# Reading the interface between a minibinder and PerR

The target is PerR, a bacterial transcriptional regulator. Its binding site is a mostly helical surface that mixes charged and aromatic side chains, with strand and loop residues alongside.

Target sequence: MTKKPDVDEVELARQILRAVGLRSTPARIAVLSALRKATKPQTHAELSDLLVPQGFDKATVFRNLTDLTDAELVSRTELGDHVWRFEIRDPEHDRSSHPHFVCVECGIVSCLEGISVPDEKVRKSHNISRVTEILVKGHCTVCEPSAGR

Starting minibinder, 79 residues: SYRRMTGQELLDEIDRVRDRFFKARAAGASPGELRAIVLEIRRIVEEAMVKYRDDALKMEYAKFLANMAGERLAELERQ

Modelled complex:
Amino acid sequence: MTKKPDVDEVELARQILRAVGLRSTPARIAVLSALRKATKPQTHAELSDLLVPQGFDKATVFRNLTDLTDAELVSRTELGDHVWRFEIRDPEHDRSSHPHFVCVECGIVSCLEGISVPDEKVRKSHNISRVTEILVKGHCTVCEPSAGR
Amino acid sequence: SYRRMTGQELLDEIDRVRDRFFKARAAGASPGELRAIVLEIRRIVEEAMVKYRDDALKMEYAKFLANMAGERLAELERQ
């Protein structure tokens, strides 16, 4: 199954790229559009599997991921498997601001409401000066096969 | 030469040299001619690794490119 941007998505991508001073190349539009449509963070390999059949080469896809990350349109996510994942950056849910849950199977990321950084007493007892991110990794209820047991 | 280029200029140069490789291959260039182009790409990638030694994402991209160049050199040796 191949994905390609429609006319409205192409124009939106151009406007986004202009706002950050990036040229609107076909490859860059395709990468940005694919990430905007994705339901979970994507690896370079996953994006390449989608985009190489559309005529884009793997290195061009990767180069655009680095450029979009530099422009802060895309954020890089670590899920503990030593592979970078990329997703559209959401300033309202910046990872440095809120704890997040990540499913290690499907890659869905969600905000953990009602969870806060450890208080100062706990941080001091563990030699933590400042917490920059809280990430809970596990299996979501869709991916964890408890059914049929 | 490449040592005087910025990291971004090196990445742009890699793009240009890779385009030359594809055009040369489409035009029927010999394995020896293609090998020379891939070796040039590898030299530029090595300098990019120096420039981006403190940039994890750019270093990962440079390592990806280095691996591609190595695989291509091996393919050309078998021809």
């Amino acid at each position: 199954m191949t994905k390609k941007p429609d006319v409205d998505e192409v124009e939106l991508a151009r406007q986004i790229l202009r706002a950050v001073g990036l040229r609107s190349t076909p490859a860059r539009i395709a990468v940005l559009s694919a990430l905007r449509k994705a339901t979970k963070p994507q690896t370079h390999a996953e994006l390449s599997d989608l985009l190489v059949p559309q005529g884009f080469d793997k290195a061009t896809v990767f180069r655009n991921l680095t450029d979009l990350t530099d422009a802060e349109l895309v954020s890089r996510t670590e899920l503990g498997d030593h592979v970078w994942r990329f997703e559209i950056r959401d300033p309202e849910h910046d990872r440095s601001s809120h704890p997040h849950f990540v499913c290690v199977e499907c890659g869905i990321v969600s905000c953990l409401e009602g969870i806060s950084v450890p208080d100062e007493k706990v941080r001091k007892s563990h030699n933590i000066s400042r917490v920059t991110e809280i990430l809970v990794k596990g299996h979501c209820t869709v991916c964890e096969p408890s059914a049929g047991r | 030469s490449y040592r005087r280029m910025t990291g971004q200029e090196l990445l742009d140069e890699i793009d240009r040299v890779r385009d030359r490789f594809f055009k040369a291959r489409a035009a029927g260039a010999s394995p020896g001619e293609l090998r020379a182009i891939v070796l040039e790409i590898r030299r530029i990638v090595e300098e990019a690794m120096v420039k981006y030694r403190d940039d994890a994402l750019k270093m990962e991209y440079a390592k990806f490119l280095a691996n591609m160049a190595g695989e291509r050199l091996a393919e050309l040796e078998r021809q």

On the target, helices supply H44, K58, A59, T60, F62, R63, T66, D67, T69 and D70, strands add R76 and F86, and loops add D57 and W84. The binder faces them with helices 1 and 3.

Each step makes one swap in the incumbent, the best design so far, and is judged against it. All structures and binding outcomes here are computed rather than measured.

1. In your view, does L65W make the binder stick better? No, predicted binding is far worse. Binder L65, on helix 3, only grazes target A59, and with tryptophan there the binder cannot be placed reliably. A light contact may not mean there is room for a large ring.

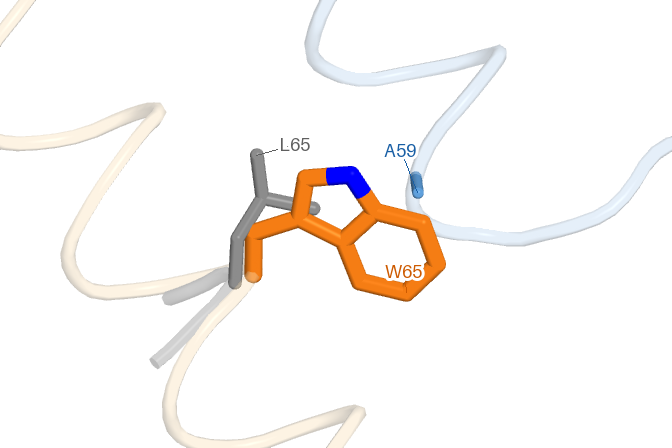
L65W near target A59, with the old side chain gray, the new one orange and the target blue. Throughout, dashed lines are the polar contacts of just the one model drawn; a bond that most other predictions lack is treated as absent in the text.

2. Does Y61S compromise binding relative to the incumbent? Yes, it is predicted to weaken it. Binder Y61, on helix 3, lies against target F62, R63 and T66, in the middle of the site. The serine variant has no dependable pose, plausibly because so short a side chain cannot cover that surface.

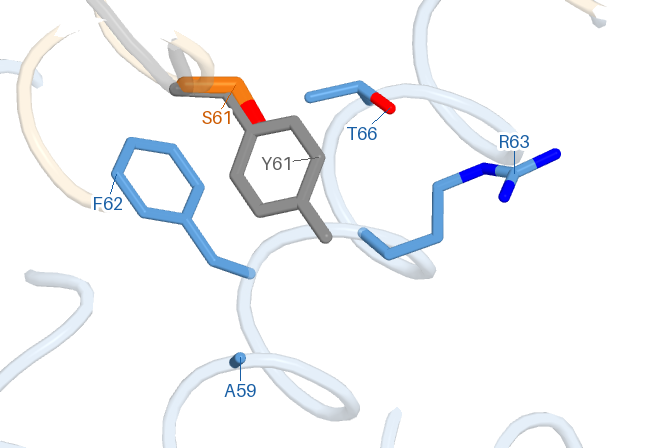
Y61S beside target A59, F62, R63 and T66.

3. Up, down or flat: how does E60L affect binding? Down, by a large predicted margin. Binder E60, on helix 3, rests against target F62 and W84. Leucine might seem a natural partner for two aromatic rings, yet the complex becomes uncertain, suggesting that this position needs more than a greasy surface.

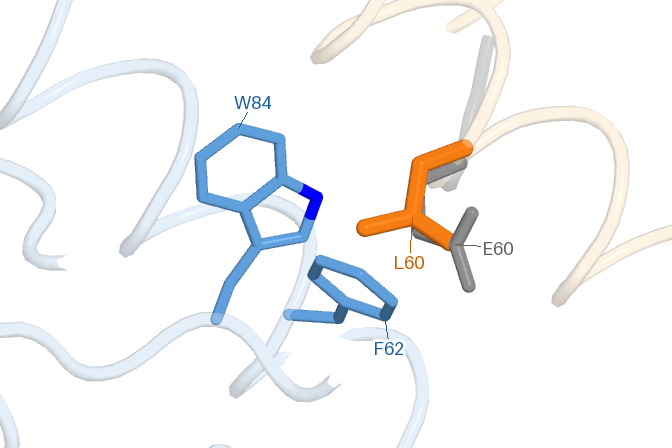
E60L beside target F62 and W84.

4. Would you expect L11A to tighten binding? No, computed binding falls sharply. Binder L11, on helix 1, presses against target R63 and makes a backbone hydrogen bond with it. Alanine keeps the backbone but yields no convincing complex, so the leucine's bulk probably matters.

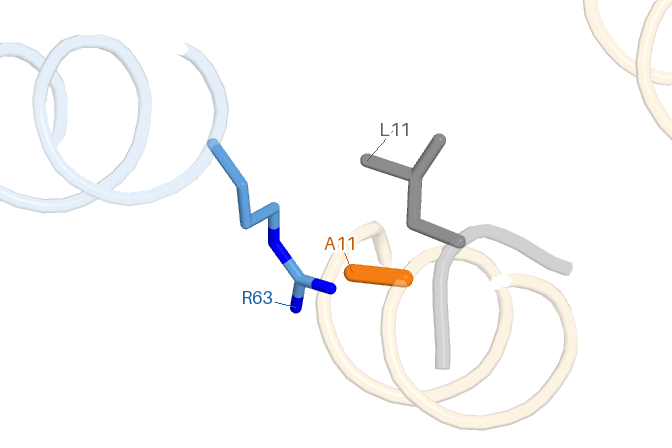
L11A beside target R63.

5. Does D15S set binding back? Yes, the predicted loss is large. Binder D15, on helix 1, forms a salt bridge with target R63. Neutral serine cannot replace that pairing of opposite charges, which may be why the variant has no clear binding mode.

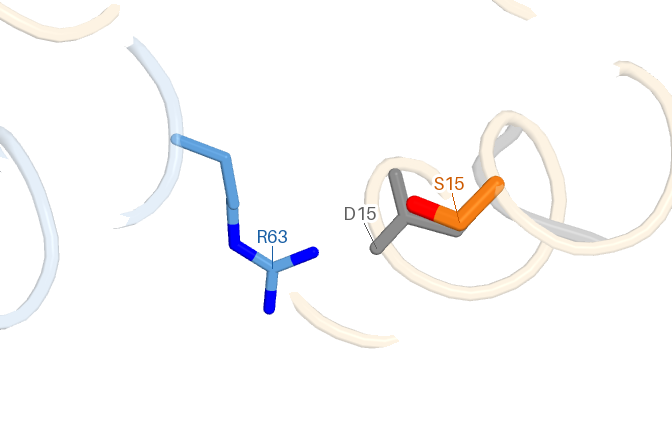
D15S beside target R63.

6. Does D15L send binding up, down or leave it flat? Down in the prediction, though less steeply than with serine. Leucine also gives up the salt bridge to target R63 and leaves the pose in doubt. Two unlike replacements both losing points to the acid as the useful feature.

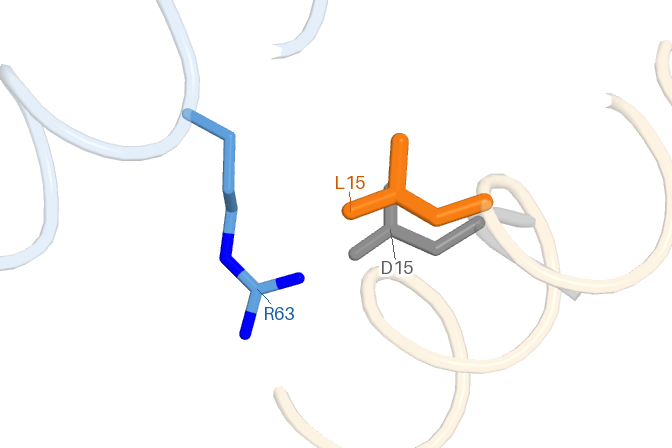
D15L beside target R63.

7. Do you think Q8E improves the binder's hold? No, modelled binding is worse. Binder Q8, on helix 1, brushes target R63 and D67, while the glutamate variant has no trustworthy placement. An acid could attract the arginine, but repulsion from the aspartate may outweigh that.

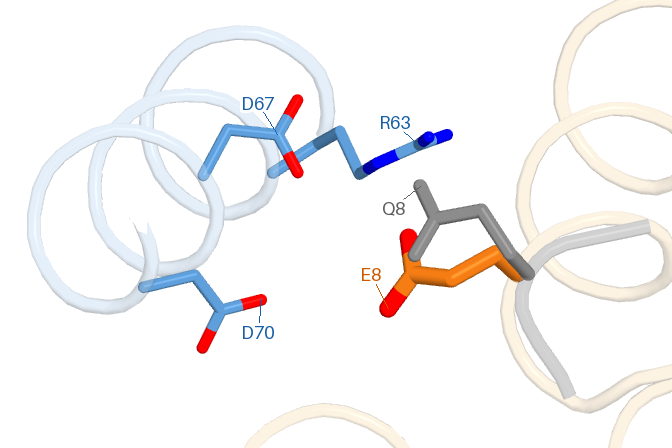
Q8E near target R63, D67 and D70.

8. Does L65K compromise binding? Yes, severely, according to the prediction. The faint contact with target A59 gives way to an unresolved complex. Since lysine and tryptophan both lose, binder L65 may help support the binder's own helices, though its target contacts do not explain the result.

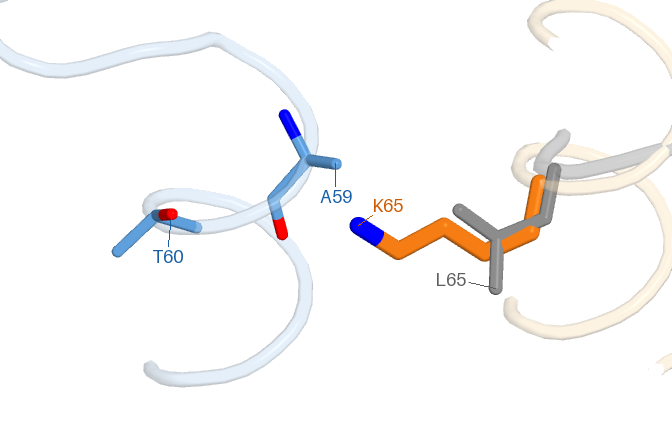
L65K near target A59 and T60.

9. Up, down or flat for L57W? Predicted binding goes far down. Binder L57, on helix 3, nestles among target T66, T69, R76 and F86. The tryptophan variant finds no secure fit, probably because its rigid double ring overfills a space that suits leucine.

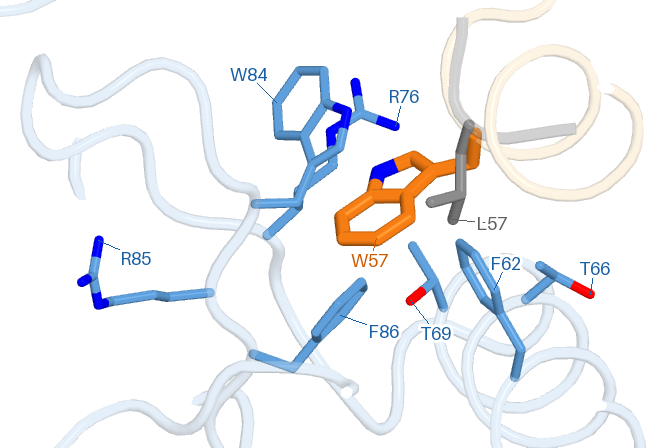
L57W among target T66, T69, R76, W84 and F86.

10. Does R18Y help the binder stick? No, it is predicted to bind much worse. Binder R18, on helix 1, makes a salt bridge with target D57. Tyrosine offers a hydroxyl but no positive charge, a likely reason that the docking becomes unreliable.

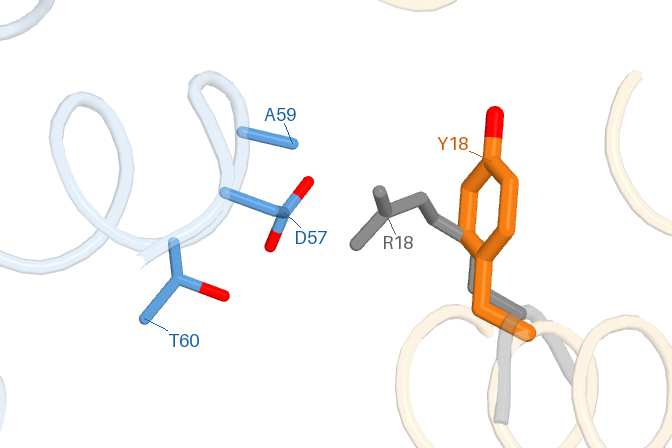
R18Y near target D57, A59 and T60.

11. Does Y61F weaken binding compared with the incumbent? Yes, the computed loss is large. Phenylalanine keeps the ring that meets target F62, R63 and T66, yet no firm pose emerges. Serine cost less here, so the tyrosine hydroxyl seems important, although the incumbent's contacts show no partner for it.

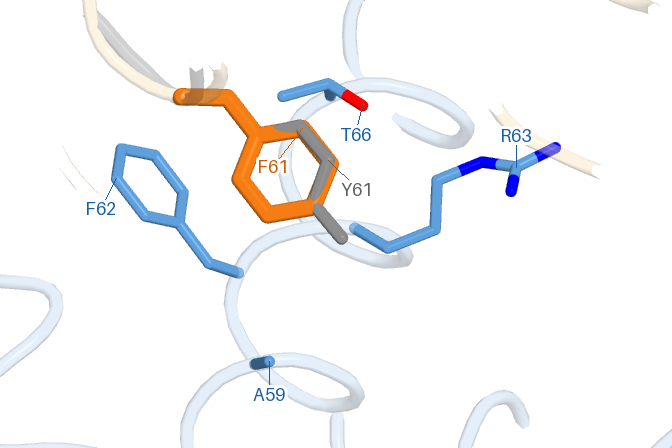
Y61F beside target A59, F62, R63 and T66.

12. Which way does E60D move binding: up, down or flat? Up, with a large predicted gain, and this variant becomes the incumbent. Binder E60 lay against target F62 and W84, whereas D60 leaves F62, stays against W84 and gains a hydrogen bond to it. Shortening the side chain by one carbon probably positions the acid to meet the tryptophan's ring NH.

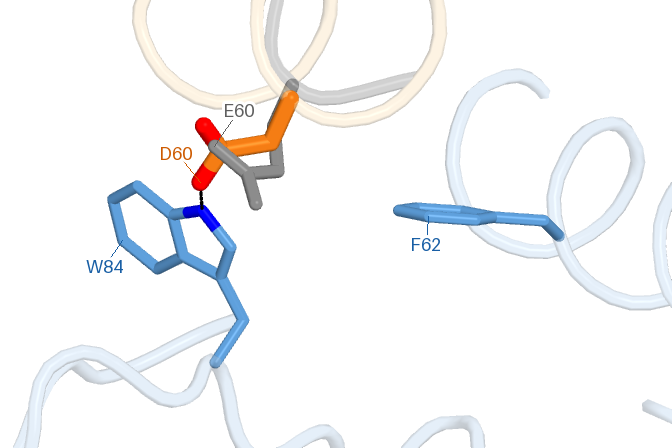
E60D beside target F62 and W84.

13. With binder D60 carried forward, does R18F strengthen binding? No, predicted binding is far weaker. Phenylalanine cannot keep the salt bridge to target D57, and the binder's placement becomes doubtful. As with tyrosine, a ring appears to be a poor substitute for the charge.

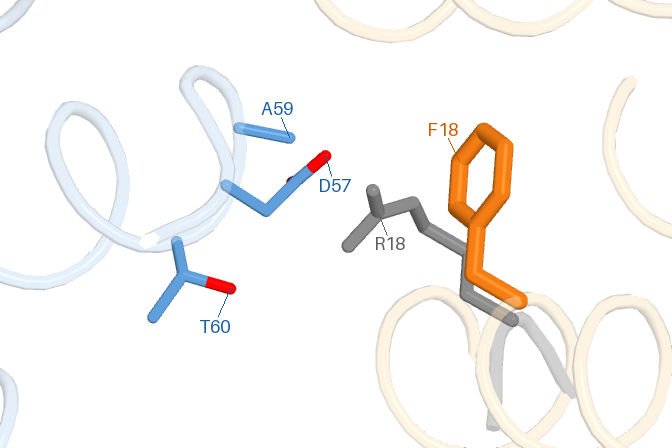
R18F near target D57, A59 and T60.

14. Does K58A in the binder compromise binding? Yes, it is predicted to do so heavily. Binder K58, on helix 3, lies along target T66 and forms a salt bridge with target D70. Alanine gives no reliable complex, and since it removes both length and charge, either loss could be responsible.

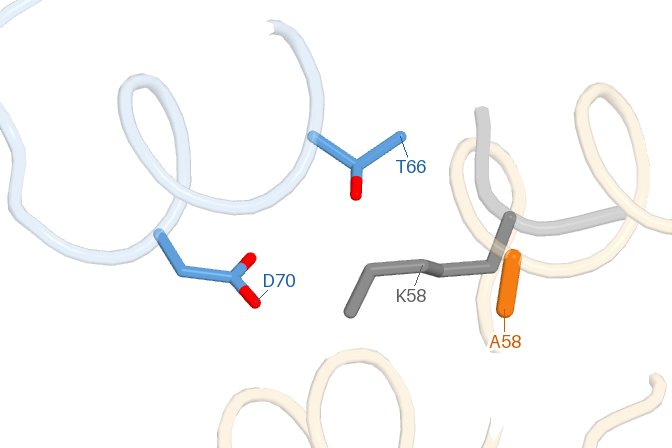
Binder K58A beside target T66 and D70.

15. Up, down or flat: what does A56I do? Computed binding goes down steeply. Binder A56, on helix 3, touches target W84, and so does isoleucine. Elsewhere, binder F22 gains a contact with target D57, and binder Y61 a hydrogen bond to the backbone of target A59. These gains do not explain the loss, though the branched side chain may nudge the binder into a poorer overall fit.

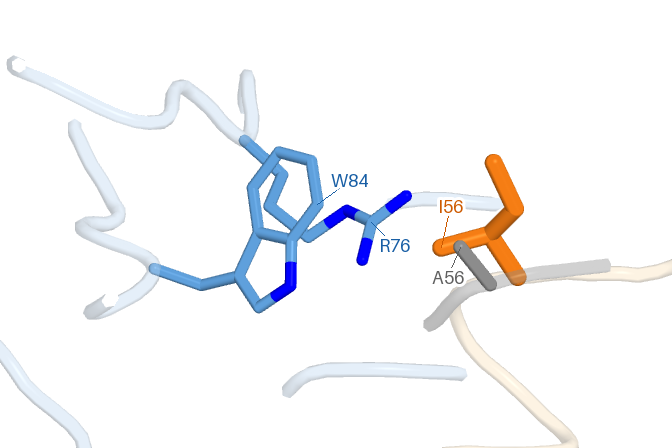
A56I near target R76 and W84.

16. Would you expect D60S to bind better? No, the prediction is far worse. Binder D60 both touches target W84 and hydrogen bonds to it, while serine leaves the pose unsettled. Being small and polar is apparently not enough without aspartate's charge and reach.

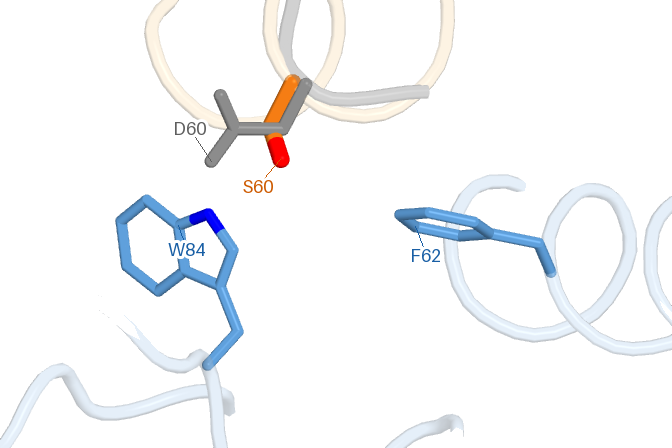
D60S near target F62 and W84.

17. Does M68E compromise binding relative to the incumbent? No, it is a predicted improvement, and the swap joins D60 in the new incumbent. Binder M68, on helix 3, only skims target A59, whereas E68 sits close to target D57. Like charges should repel, so the contacts do not account for the gain. Perhaps a polar side chain suits this edge better than an oily one.

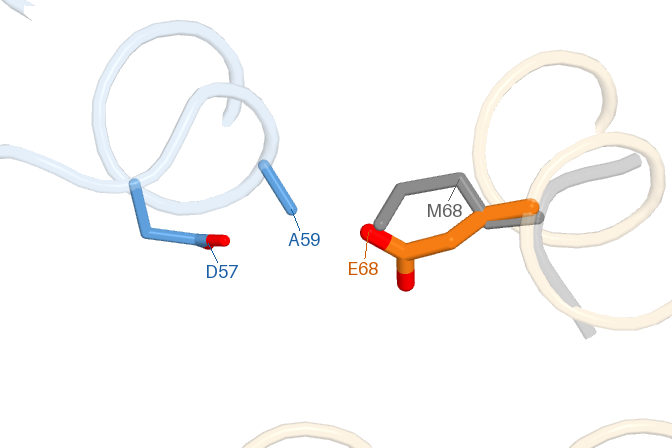
M68E near target D57 and A59.

18. Is binding up, down or flat with K58E in the binder? Down, and the predicted drop is large. The lysine that meets target T66 and pairs with target D70 becomes an acid, and no credible pose remains. Attraction probably turns to repulsion, though the alanine result suggests that losing lysine is costly enough by itself.

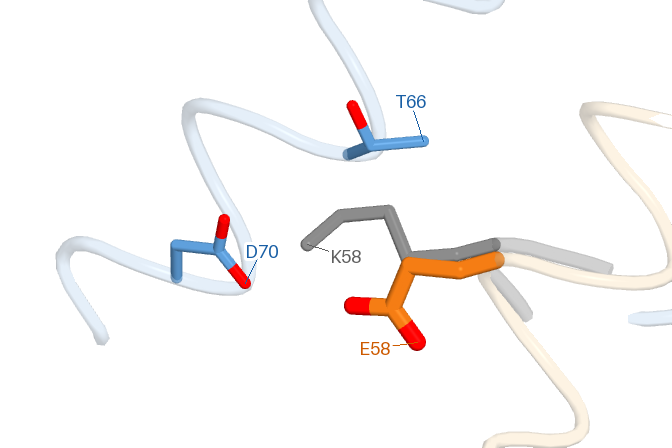
Binder K58E beside target T66 and D70.

19. In your view, does Q8K make the binder stick better? No, predicted binding stays roughly where it was, and the incumbent stands. Binder Q8 lightly touches target R63, D67 and D70. Lysine brings a like charge near R63 and bridges to neither acid, while binder L57 loses its contact with target R76. These changes appear to have little net effect.

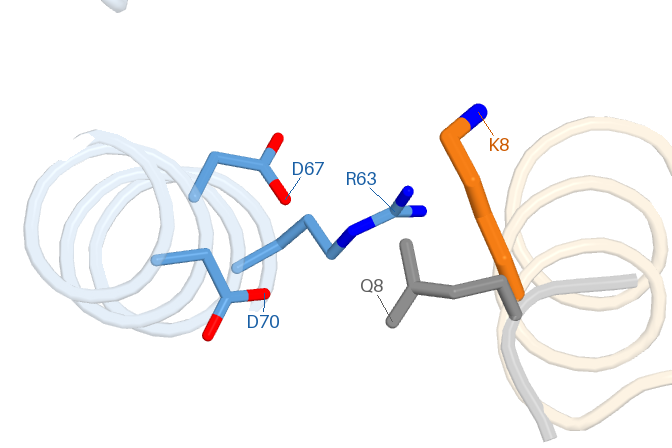
Q8K near target R63, D67 and D70.

The best design overall carries E60D and M68E. It has a confidently modelled interface and is predicted to bind far better than the start.

Final sequence: SYRRMTGQELLDEIDRVRDRFFKARAAGASPGELRAIVLEIRRIVEEAMVKYRDDALKMDYAKFLANEAGERLAELERQ

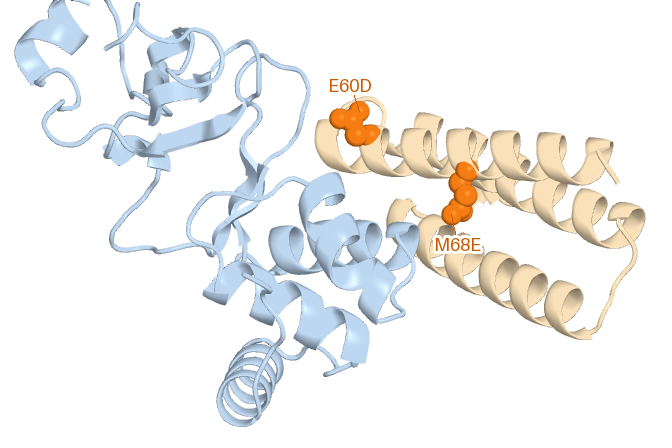
The final complex, with the target pale blue, the binder pale orange and the side chains from E60D and M68E as orange spheres.

What, then, does PerR want from a binder? On helix 1, the predictions favor leucine at 11 and an acid at 15, both facing target R63, and arginine at 18 opposite target D57. Binder D12 also bridges to R63, though no step tests it.

On helix 3, they favor a small residue at 56 beside target W84, leucine at 57 among target T66, T69, R76 and F86, and lysine at 58 opposite target D70. Position 60 does best with aspartate, hydrogen bonded to target W84, and position 61 with tyrosine, hydroxyl included. Binder F64 lies against target H44, K58, A59 and F62 but is untested. At the margins, leucine at 65 and glutamate at 68 are preferred for less evident reasons, and position 8 accepts glutamine or lysine more readily than glutamate.

The predictions argue against removing or reversing the tested salt-bridge charges, adding bulk at 56 or 57, trimming 11 or 61, and assuming that a lightly touching residue is free to change.